The surface covered by this nanobody spans one face of an N-terminal helix, a neighbouring strand and nearby loops. It belongs to a barstar (barnase inhibitor) domain-containing protein from Pseudonocardiaceae.

Target sequence: MSAADEQVKAAAEAAFARGAYPHLVNSRPTVDKASTLTAFAEALSFPDYFGHNLDALYDCLTDLSWLPPGEHVLIWPGSDALRKAEPKTYLAIRSVLSDAQRALGPSGRSAGSWRLTVVLPDA

Starting nanobody: DVQLVESGGGLVQAGGSLRVSCAASGRTSGIYHMGWFRQAPGKEREFVAAIELSYEITYYADSVKGRFTISRDSAKNTVYLQMNSLKPEDTAVYYCAAIERPINPFVTPAGAYDYWGQGTQVTVSS

The two are predicted to dock like this:
């Protein structure tokens, strides 16, 4: 097992240790906007109404009501592939992830709520 | 399609160990998780352990943590469940299962799994 694979495994184990739900973005290489949005939708089981655009991504990431209440940890080990292939798309998606994590972070939205944590082991 | 074949079940004394195996054959390239469920008489099938096949991330039910270890041999398309410190409560038919969706096993009901083995009996005597 490689050192990079150990970092992914460690992130999932840390999530388990605190009672969180790790979700891996690993259904396909994330090399463009479409493949990345689909991989996120699969990792977090987005509902059928997901519109496959960045606004829809934000809406789903800040909702999560189809999943059990608690902390959901999105682990994206292949983010470098998108950064290399489409750097502007990568930055736009990173911005959505950062905004969603802040919106559902631990500071002030904790009561009976869904929370989102994003981990990029390869960044 | 995928076929799953379990082996290695049997009778063992409490405190003993047993290893069960699940060999996968057929169109296995689309499988994201493989794992084990168990069913005791008169009870519903319950999750035991799963392994995510890309990073070998392992998932365990609380009732088996620290006692059971799931692993795989990718060269043989085989998943193993090493069961240590066995208790009479572990007596059940153990079923191998596989899923083609990259869904977290802790939030996935048994009915969402695509493929099932025929099961192997594990009996733990006091």
């Amino acid at each position: 097992m490689s050192a990079a694979d150990e970092q992914v495994k460690a992130a999932a184990e840390a999530a388990f240790a605190r009672g969180a739900y790790p979700h891996l973005v690993n259904s396909r290489p994330t090399v463009d906007k479409a493949s990345t949005l689909t991989a996120f939708a699969e990792a977090l089981s987005f509902p059928d109404y997901f519109g496959h655009n960045l606004d829809a991504l934000y809406d789903c990431l800040t909702d999560l009501s189809w999943l059990p209440p608690g902390e959901h940890v999105l682990i994206w080990p292949g983010s470098d592939a998108l950064r290399k292939a489409e750097p502007k798309t990568y930055l736009a998606i990173r911005s959505v992830l950062s905004d969603a994590q802040r919106a559902l972070g631990p500071s002030g939205r904790s009561a009976g709520s869904w929370r989102l944590t994003v981990v990029l082991p390869d960044a | 399609d995928v076929q799953l074949v379990e082996s290695g079940g049997g009778l063992v004394q409490a405190g003993g160990s047993l290893r069960v195996s699940c060999a996968a054959s057929g169109r296995t390239s689309g499988i994201y998780h493989m794992g084990w469920f168990r069913q005791a008489p008169g009870k519903e099938r319950e999750f035991v352990a799963a392994i995510e096949l890309s990073y070998e991330i392992t998932y365990y039910a609380d009732s088996v943590k620290g006692r059971f270890t799931i692993s795989r041999d990718s060269a043989k398309n085989t998943v193993y469940l090493q069961m240590n410190s066995l208790k009479p409560e572990d007596t059940a038919v153990y079923y191998c299962a596989a899923i083609e969706r990259p869904i977290n096993p802790f939030v996935t009901p048994a009915g969402a799994y695509d493929y099932w083995g025929q099961g192997t009996q594990v009996t733990v005597s006091s």

All structures and binding outcomes described here came from computational prediction, and none was measured. Residues are numbered sequentially along each chain, without an antibody numbering scheme. Each candidate was made from the best design so far and compared with it.

## Candidate 1

Y32Q+Y55K, in CDR1 and CDR2, was predicted to bind far worse than the starting design. Binder Y32 had only grazed target N26 and S27, whereas Y55 had rested against D5, V8, L24 and P77, where helix meets strand. Lysine probably suited that largely nonpolar patch poorly, but the candidate could not be placed reliably, and the two effects were not separated.

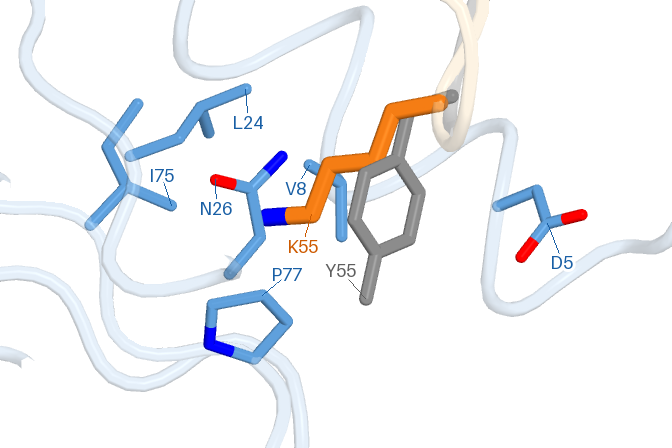
Y55K overlaid on the earlier pose near target D5, V8, L24 and P77, with the old side chain gray, the new one orange and target residues blue. Each close-up shows one of several predicted models, with close polar atoms joined by dashes; a bond that most other predictions lack is treated as absent in the text.

## Candidate 2

P102D, in CDR3, was predicted to be deleterious. The proline had lain against target S27, and with aspartate there the binding position became uncertain. Proline restricts the backbone, while aspartate frees it and adds a charge, a trade that the starting loop may have been unable to accommodate.

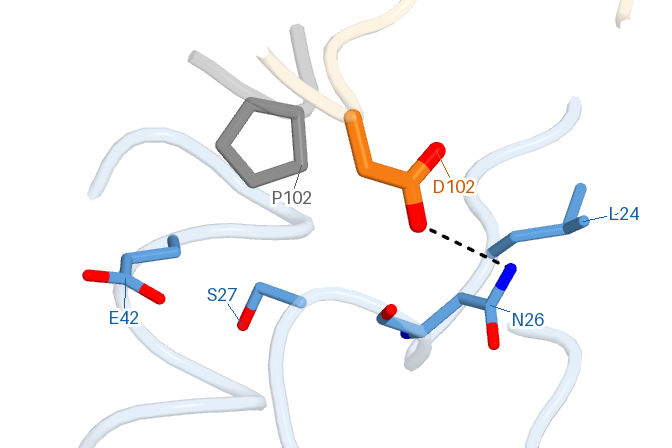
P102D beside target L24, N26, S27 and E42.

## Candidate 3

Y32G+E52D+N104D was much less likely to bind, by the model. Binder E52 had touched target L24 and hydrogen-bonded to N26, while N104 had contacted H23 and bonded to the P22 backbone. No dependable pose emerged. A shorter acid at 52 might have fallen short of N26, and aspartate at 104 lacks asparagine's hydrogen-bond donor. Glycine at the peripheral position 32 could also have loosened CDR1.

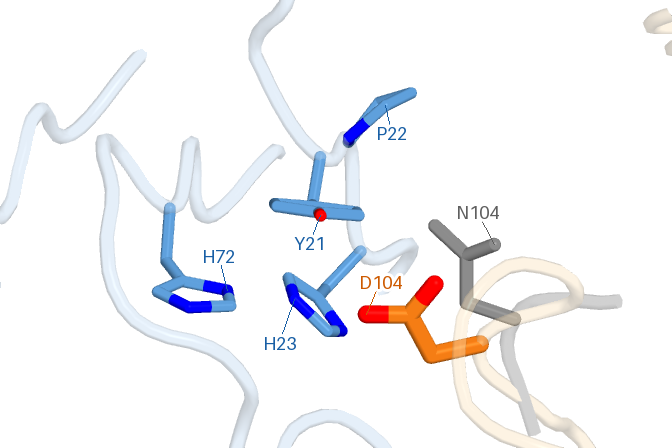
N104D overlaid on the earlier pose, near target Y21, P22, H23 and H72.

## Candidate 4

Y55G+E56D+I57L, three consecutive CDR2 replacements, was predicted to be strongly deleterious. Binder I57 had sat against K9, A12 and F16 of the target helix, and E56 had brushed M1 and K9. The new contacts could not be established. Removing the Y55 ring was the most drastic chemical change, although the shorter acid and leucine's different branching may have contributed.

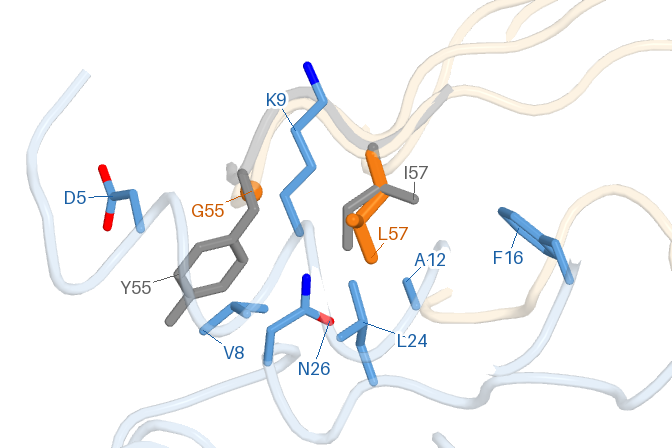
Y55G and I57L overlaid on the earlier pose, with target D5, V8, K9, A12, F16 and L24.

## Candidate 5

Y55S alone was predicted to bind far worse. The tyrosine had covered target D5, V8, L24 and P77, and without it no convincing complex formed. Serine retains a hydroxyl but has little reach or nonpolar surface, which suggested that this patch needed the broad ring. The starting nanobody remained the best design so far.

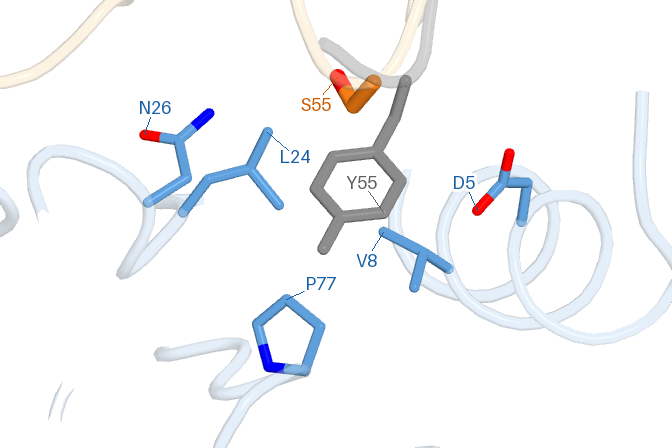
Y55S overlaid on the earlier pose, among target D5, V8, L24, N26 and P77.

## Candidate 6

S54R+P105Y was predicted to bind better and became the best design so far. In CDR2, S54 had scarcely reached target N26, whereas the long, positive arginine formed a salt bridge with D5. In CDR3, P105 had lacked a consistent partner, and tyrosine made light contact with target H23, E42 and S45.

The binder also shifted. Its E56 gained a backbone hydrogen bond to target K9 and its N104 engaged E42, while E52 left L24 and N26, and P102 left S27. Either replacement, or the rearrangement itself, could have supplied the gain.

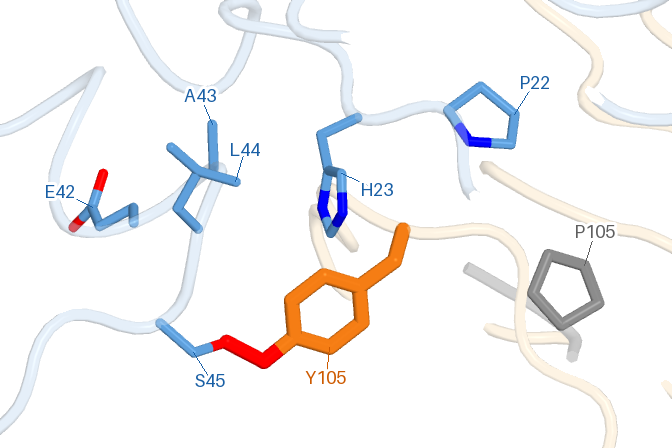
P105Y near target H23, E42 and S45, with the old binder overlaid on the new pose.

## Candidate 7

T58R, in CDR2, was predicted to be beneficial and was carried forward. Threonine had made both backbone and side-chain hydrogen bonds to target E13. Arginine preserved the backbone bond and formed a salt bridge with the same glutamate. It also came close to the positive target K9, but the attraction apparently outweighed that repulsion.

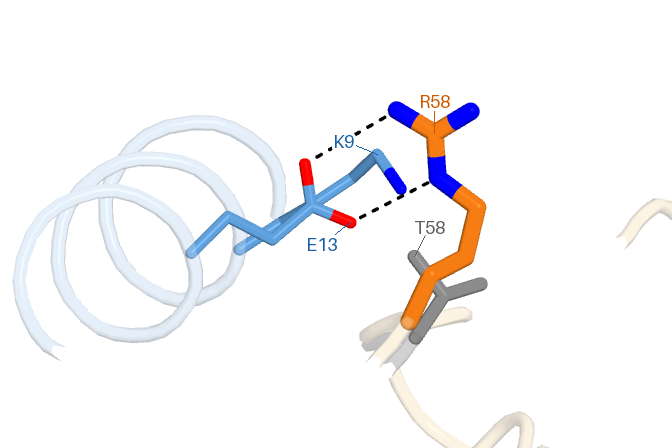
T58R beside target K9 and E13.

## Candidate 8

H33F+P109R, in CDR1 and CDR3, was predicted to be neutral and was not kept. Neither position had a lasting target contact before or after, yet the pose moved. Binder I57 exchanged target F16 for E13 and L24, and Y59 reached P22, while the E56 backbone bond and R58 salt bridge disappeared. These indirect gains and losses may have cancelled.

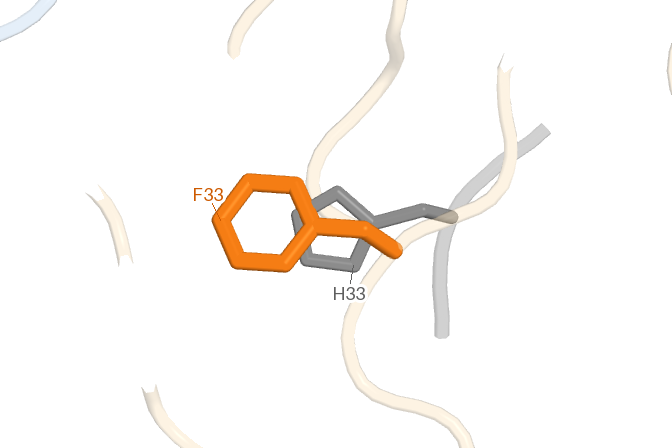
H33F, with no target residue near enough to be drawn.

## Candidate 9

With Y55V+Y59F, the nanobody was far less likely to bind, by the model. Y55 had occupied the patch around target V8 and L24, and Y59 had leaned on F16; neither new residue could be located with confidence. Valine is nonpolar but short, so hydrophobicity alone was probably insufficient at 55. Losing the Y59 hydroxyl may have carried its own cost.

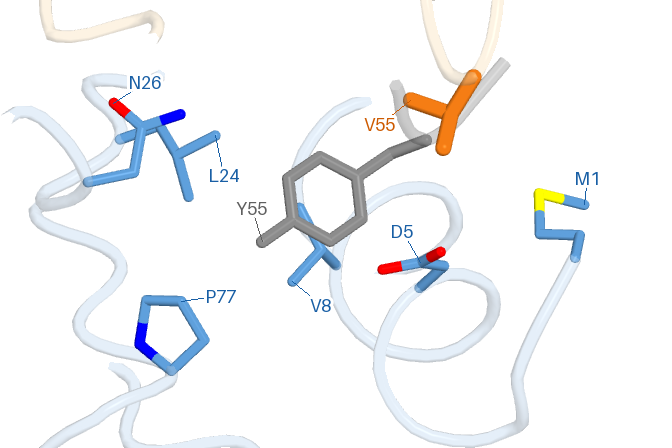
Y55V among target D5, V8, L24 and P77.

## Candidate 10

Y55G+R58K was predicted to bind much worse. Binder R58 had paired with target E13, and lysine could in principle have done likewise, but the pose was too uncertain to tell. Given the result with serine, stripping the Y55 ring from target V8, L24 and P77 was the likelier cause.

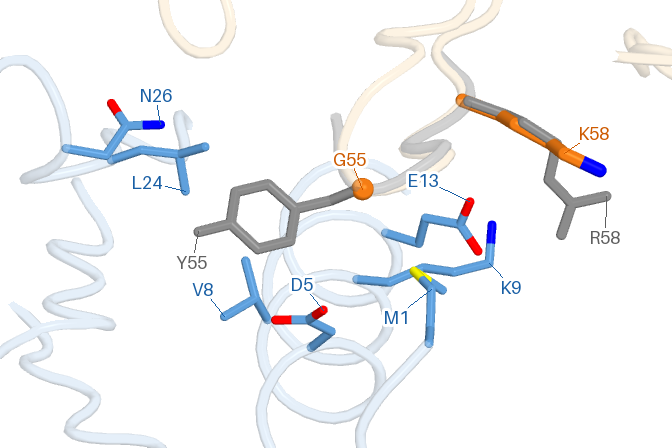
Y55G and R58K overlaid on the earlier pose, with target D5, V8, K9, E13 and L24.

## Candidate 11

R54E+E56Y+F106L was predicted to be strongly deleterious. Reversing the charge at 54 exchanged the salt bridge with target D5 for a hydrogen bond to S27. Tyrosine at 56 lay against target M1 and K9 but lacked the earlier backbone bond. In CDR3, F106 had spanned target F16, P22 and L24, and the smaller leucine no longer reached L24. Each replacement gave something up, so none could be singled out.

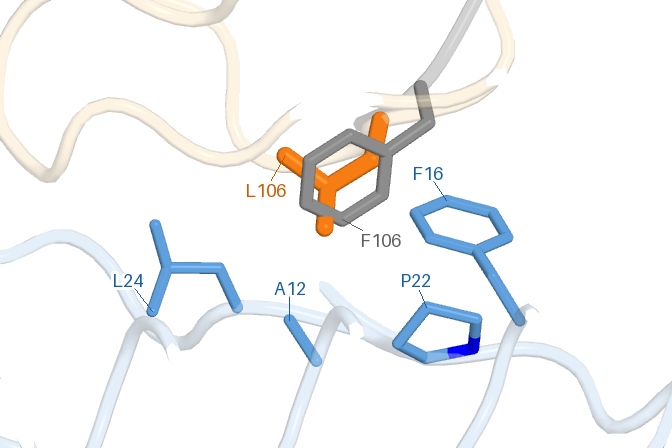
F106L near target A12, F16, P22 and L24.

## Candidate 12

E56D on its own was predicted to bind worse. Aspartate retained the backbone hydrogen bond to target K9 and added a salt bridge with it, so the contacts did not explain the result. An extra ion pair need not help, since both charges must give up some of their interactions with water.

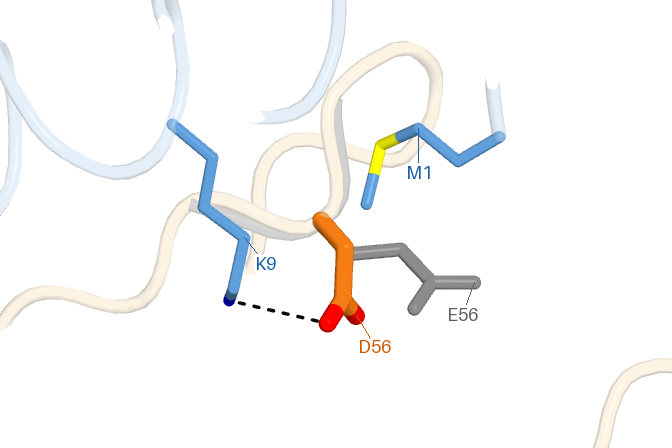
E56D beside target M1 and K9.

## Candidate 13

Y55E+Y59F was much less likely to bind, by the model, leaving candidate 7 as the best design so far. No trustworthy pose was found. Glutamate would have brought a negative charge near target D5 and onto the nonpolar surface that Y55 had covered, a plausible double penalty. The effect of Y59F, beside target F16, was again not isolated.

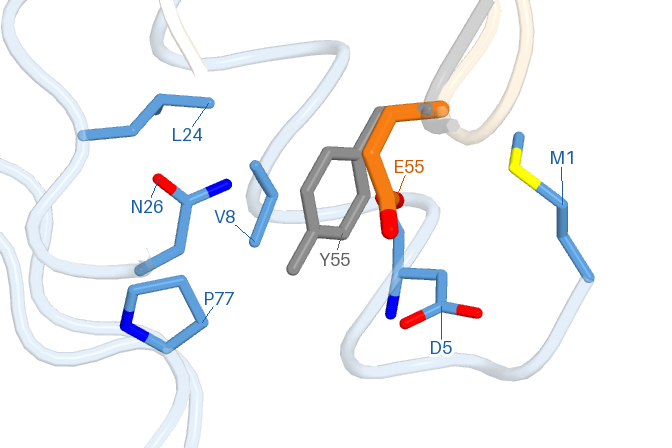
Y55E overlaid on the earlier pose, near target D5, V8, L24 and P77.

## Candidate 14

P102D+N104H+P109R, all in CDR3, was predicted to bind better and became the best design so far. P102 had by now lost its target contact, and aspartate gained a hydrogen bond to N26. N104, which at this stage had bonded to the target L24 backbone and touched S27, gave way to a histidine lying against P22 and L24. Position 109 still had no consistent partner.

As the pose shifted, binder I57 moved from target F16 to E13, Y59 reached P22 and Y105 reached Y21. Both the R54 and R58 salt bridges were lost, so neither appeared indispensable. P102D had been predicted to be deleterious in the starting design; the altered loop and pose may have made room for it, or its companions may have offset its cost.

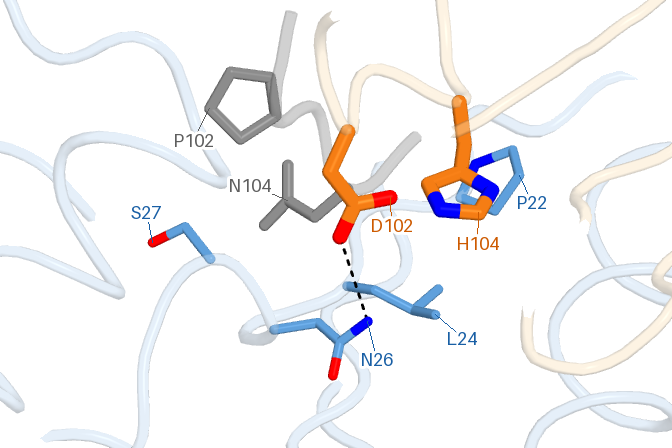
N104H and P102D near target P22, L24, N26 and S27, with the old binder overlaid on the new pose.

## Candidate 15

H33F+E56D was more likely to bind, by the model, and both replacements were kept. E56 had been only skimming target K9 and E13, whereas aspartate made a backbone hydrogen bond and a salt bridge with K9. Position 33 stayed off the interface. Elsewhere, binder Y59 gained target A12 and V107 gained F16, while I57 released E13.

Here the backbone bond was restored, whereas in candidate 12 it had already existed, which might explain the different outcomes. An indirect contribution from F33 remained possible.

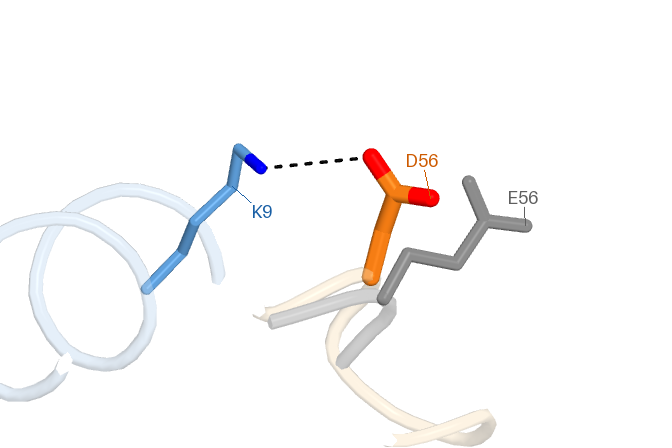
E56D beside target K9.

## Candidate 16

D56G+Y105S was predicted to bind far worse and was discarded. Glycine lost both bonds to target K9, leaving only glancing contact with K9 and E13. Binder Y105 had nestled against target Y21, H23 and L67 and hydrogen-bonded to S45. Serine kept the Y21 contact and the main-chain pairing with P22, and added hydrogen bonds to H23 and the P22 backbone, but no longer reached L67 or S45. The new bonds apparently could not compensate for the combined losses.

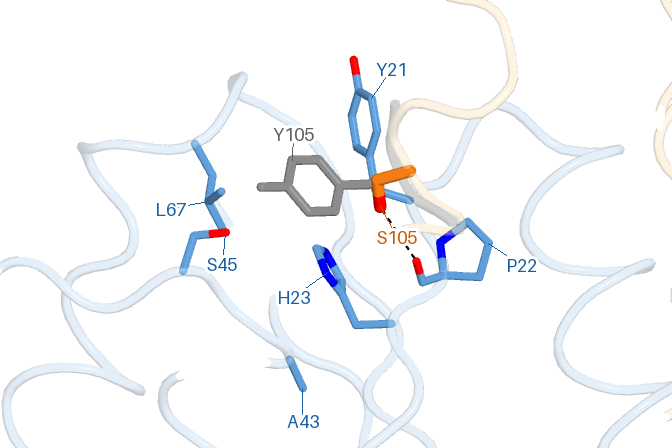
Y105S among target Y21, P22, H23, S45 and L67.

## What this surface favored

The best design overall was candidate 15, carrying H33F+S54R+E56D+T58R+P102D+N104H+P105Y+P109R. It was predicted to bind far better than the start, with a confidently modelled interface.

Final sequence: DVQLVESGGGLVQAGGSLRVSCAASGRTSGIYFMGWFRQAPGKEREFVAAIELRYDIRYYADSVKGRFTISRDSAKNTVYLQMNSLKPEDTAVYYCAAIERDIHYFVTRAGAYDYWGQGTQVTVSS

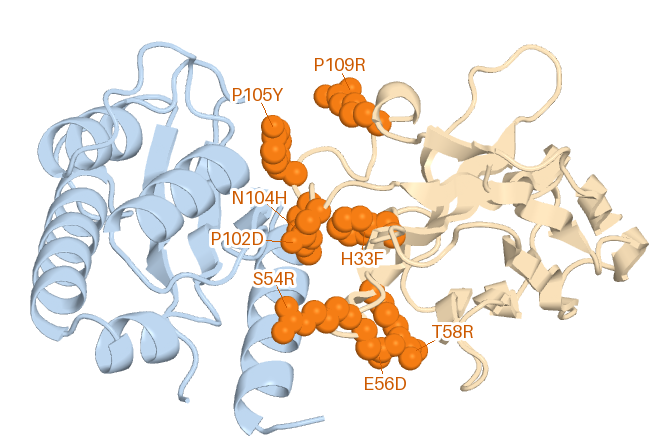
The whole final complex, with the target pale blue, the binder pale orange and side chains that differ from the start as orange spheres.

The predictions most clearly favored tyrosine at binder position 55, covering target D5, V8, L24 and P77. Every candidate with a smaller or charged residue there was predicted to bind far worse, although only serine was tested alone and no other aromatic was tried. Further along the helix, the modelled interface used nonpolar surface: binder I57 and Y59 met target A12, while Y59, V107, T108 and framework F47 surrounded target F16.

On the strand, the favored design placed rings at 104 and 105 against target Y21 through L24, with D102 bonding to N26, although these all arrived alongside other replacements. Among charges, the predictions favored arginine at 58 near target E13, while the aspartates at 56 and 102 featured in gains only in combination and were deleterious alone. They argued against trading large interface rings for small side chains, and against assuming that an added salt bridge or hydrogen bond would help in every setting.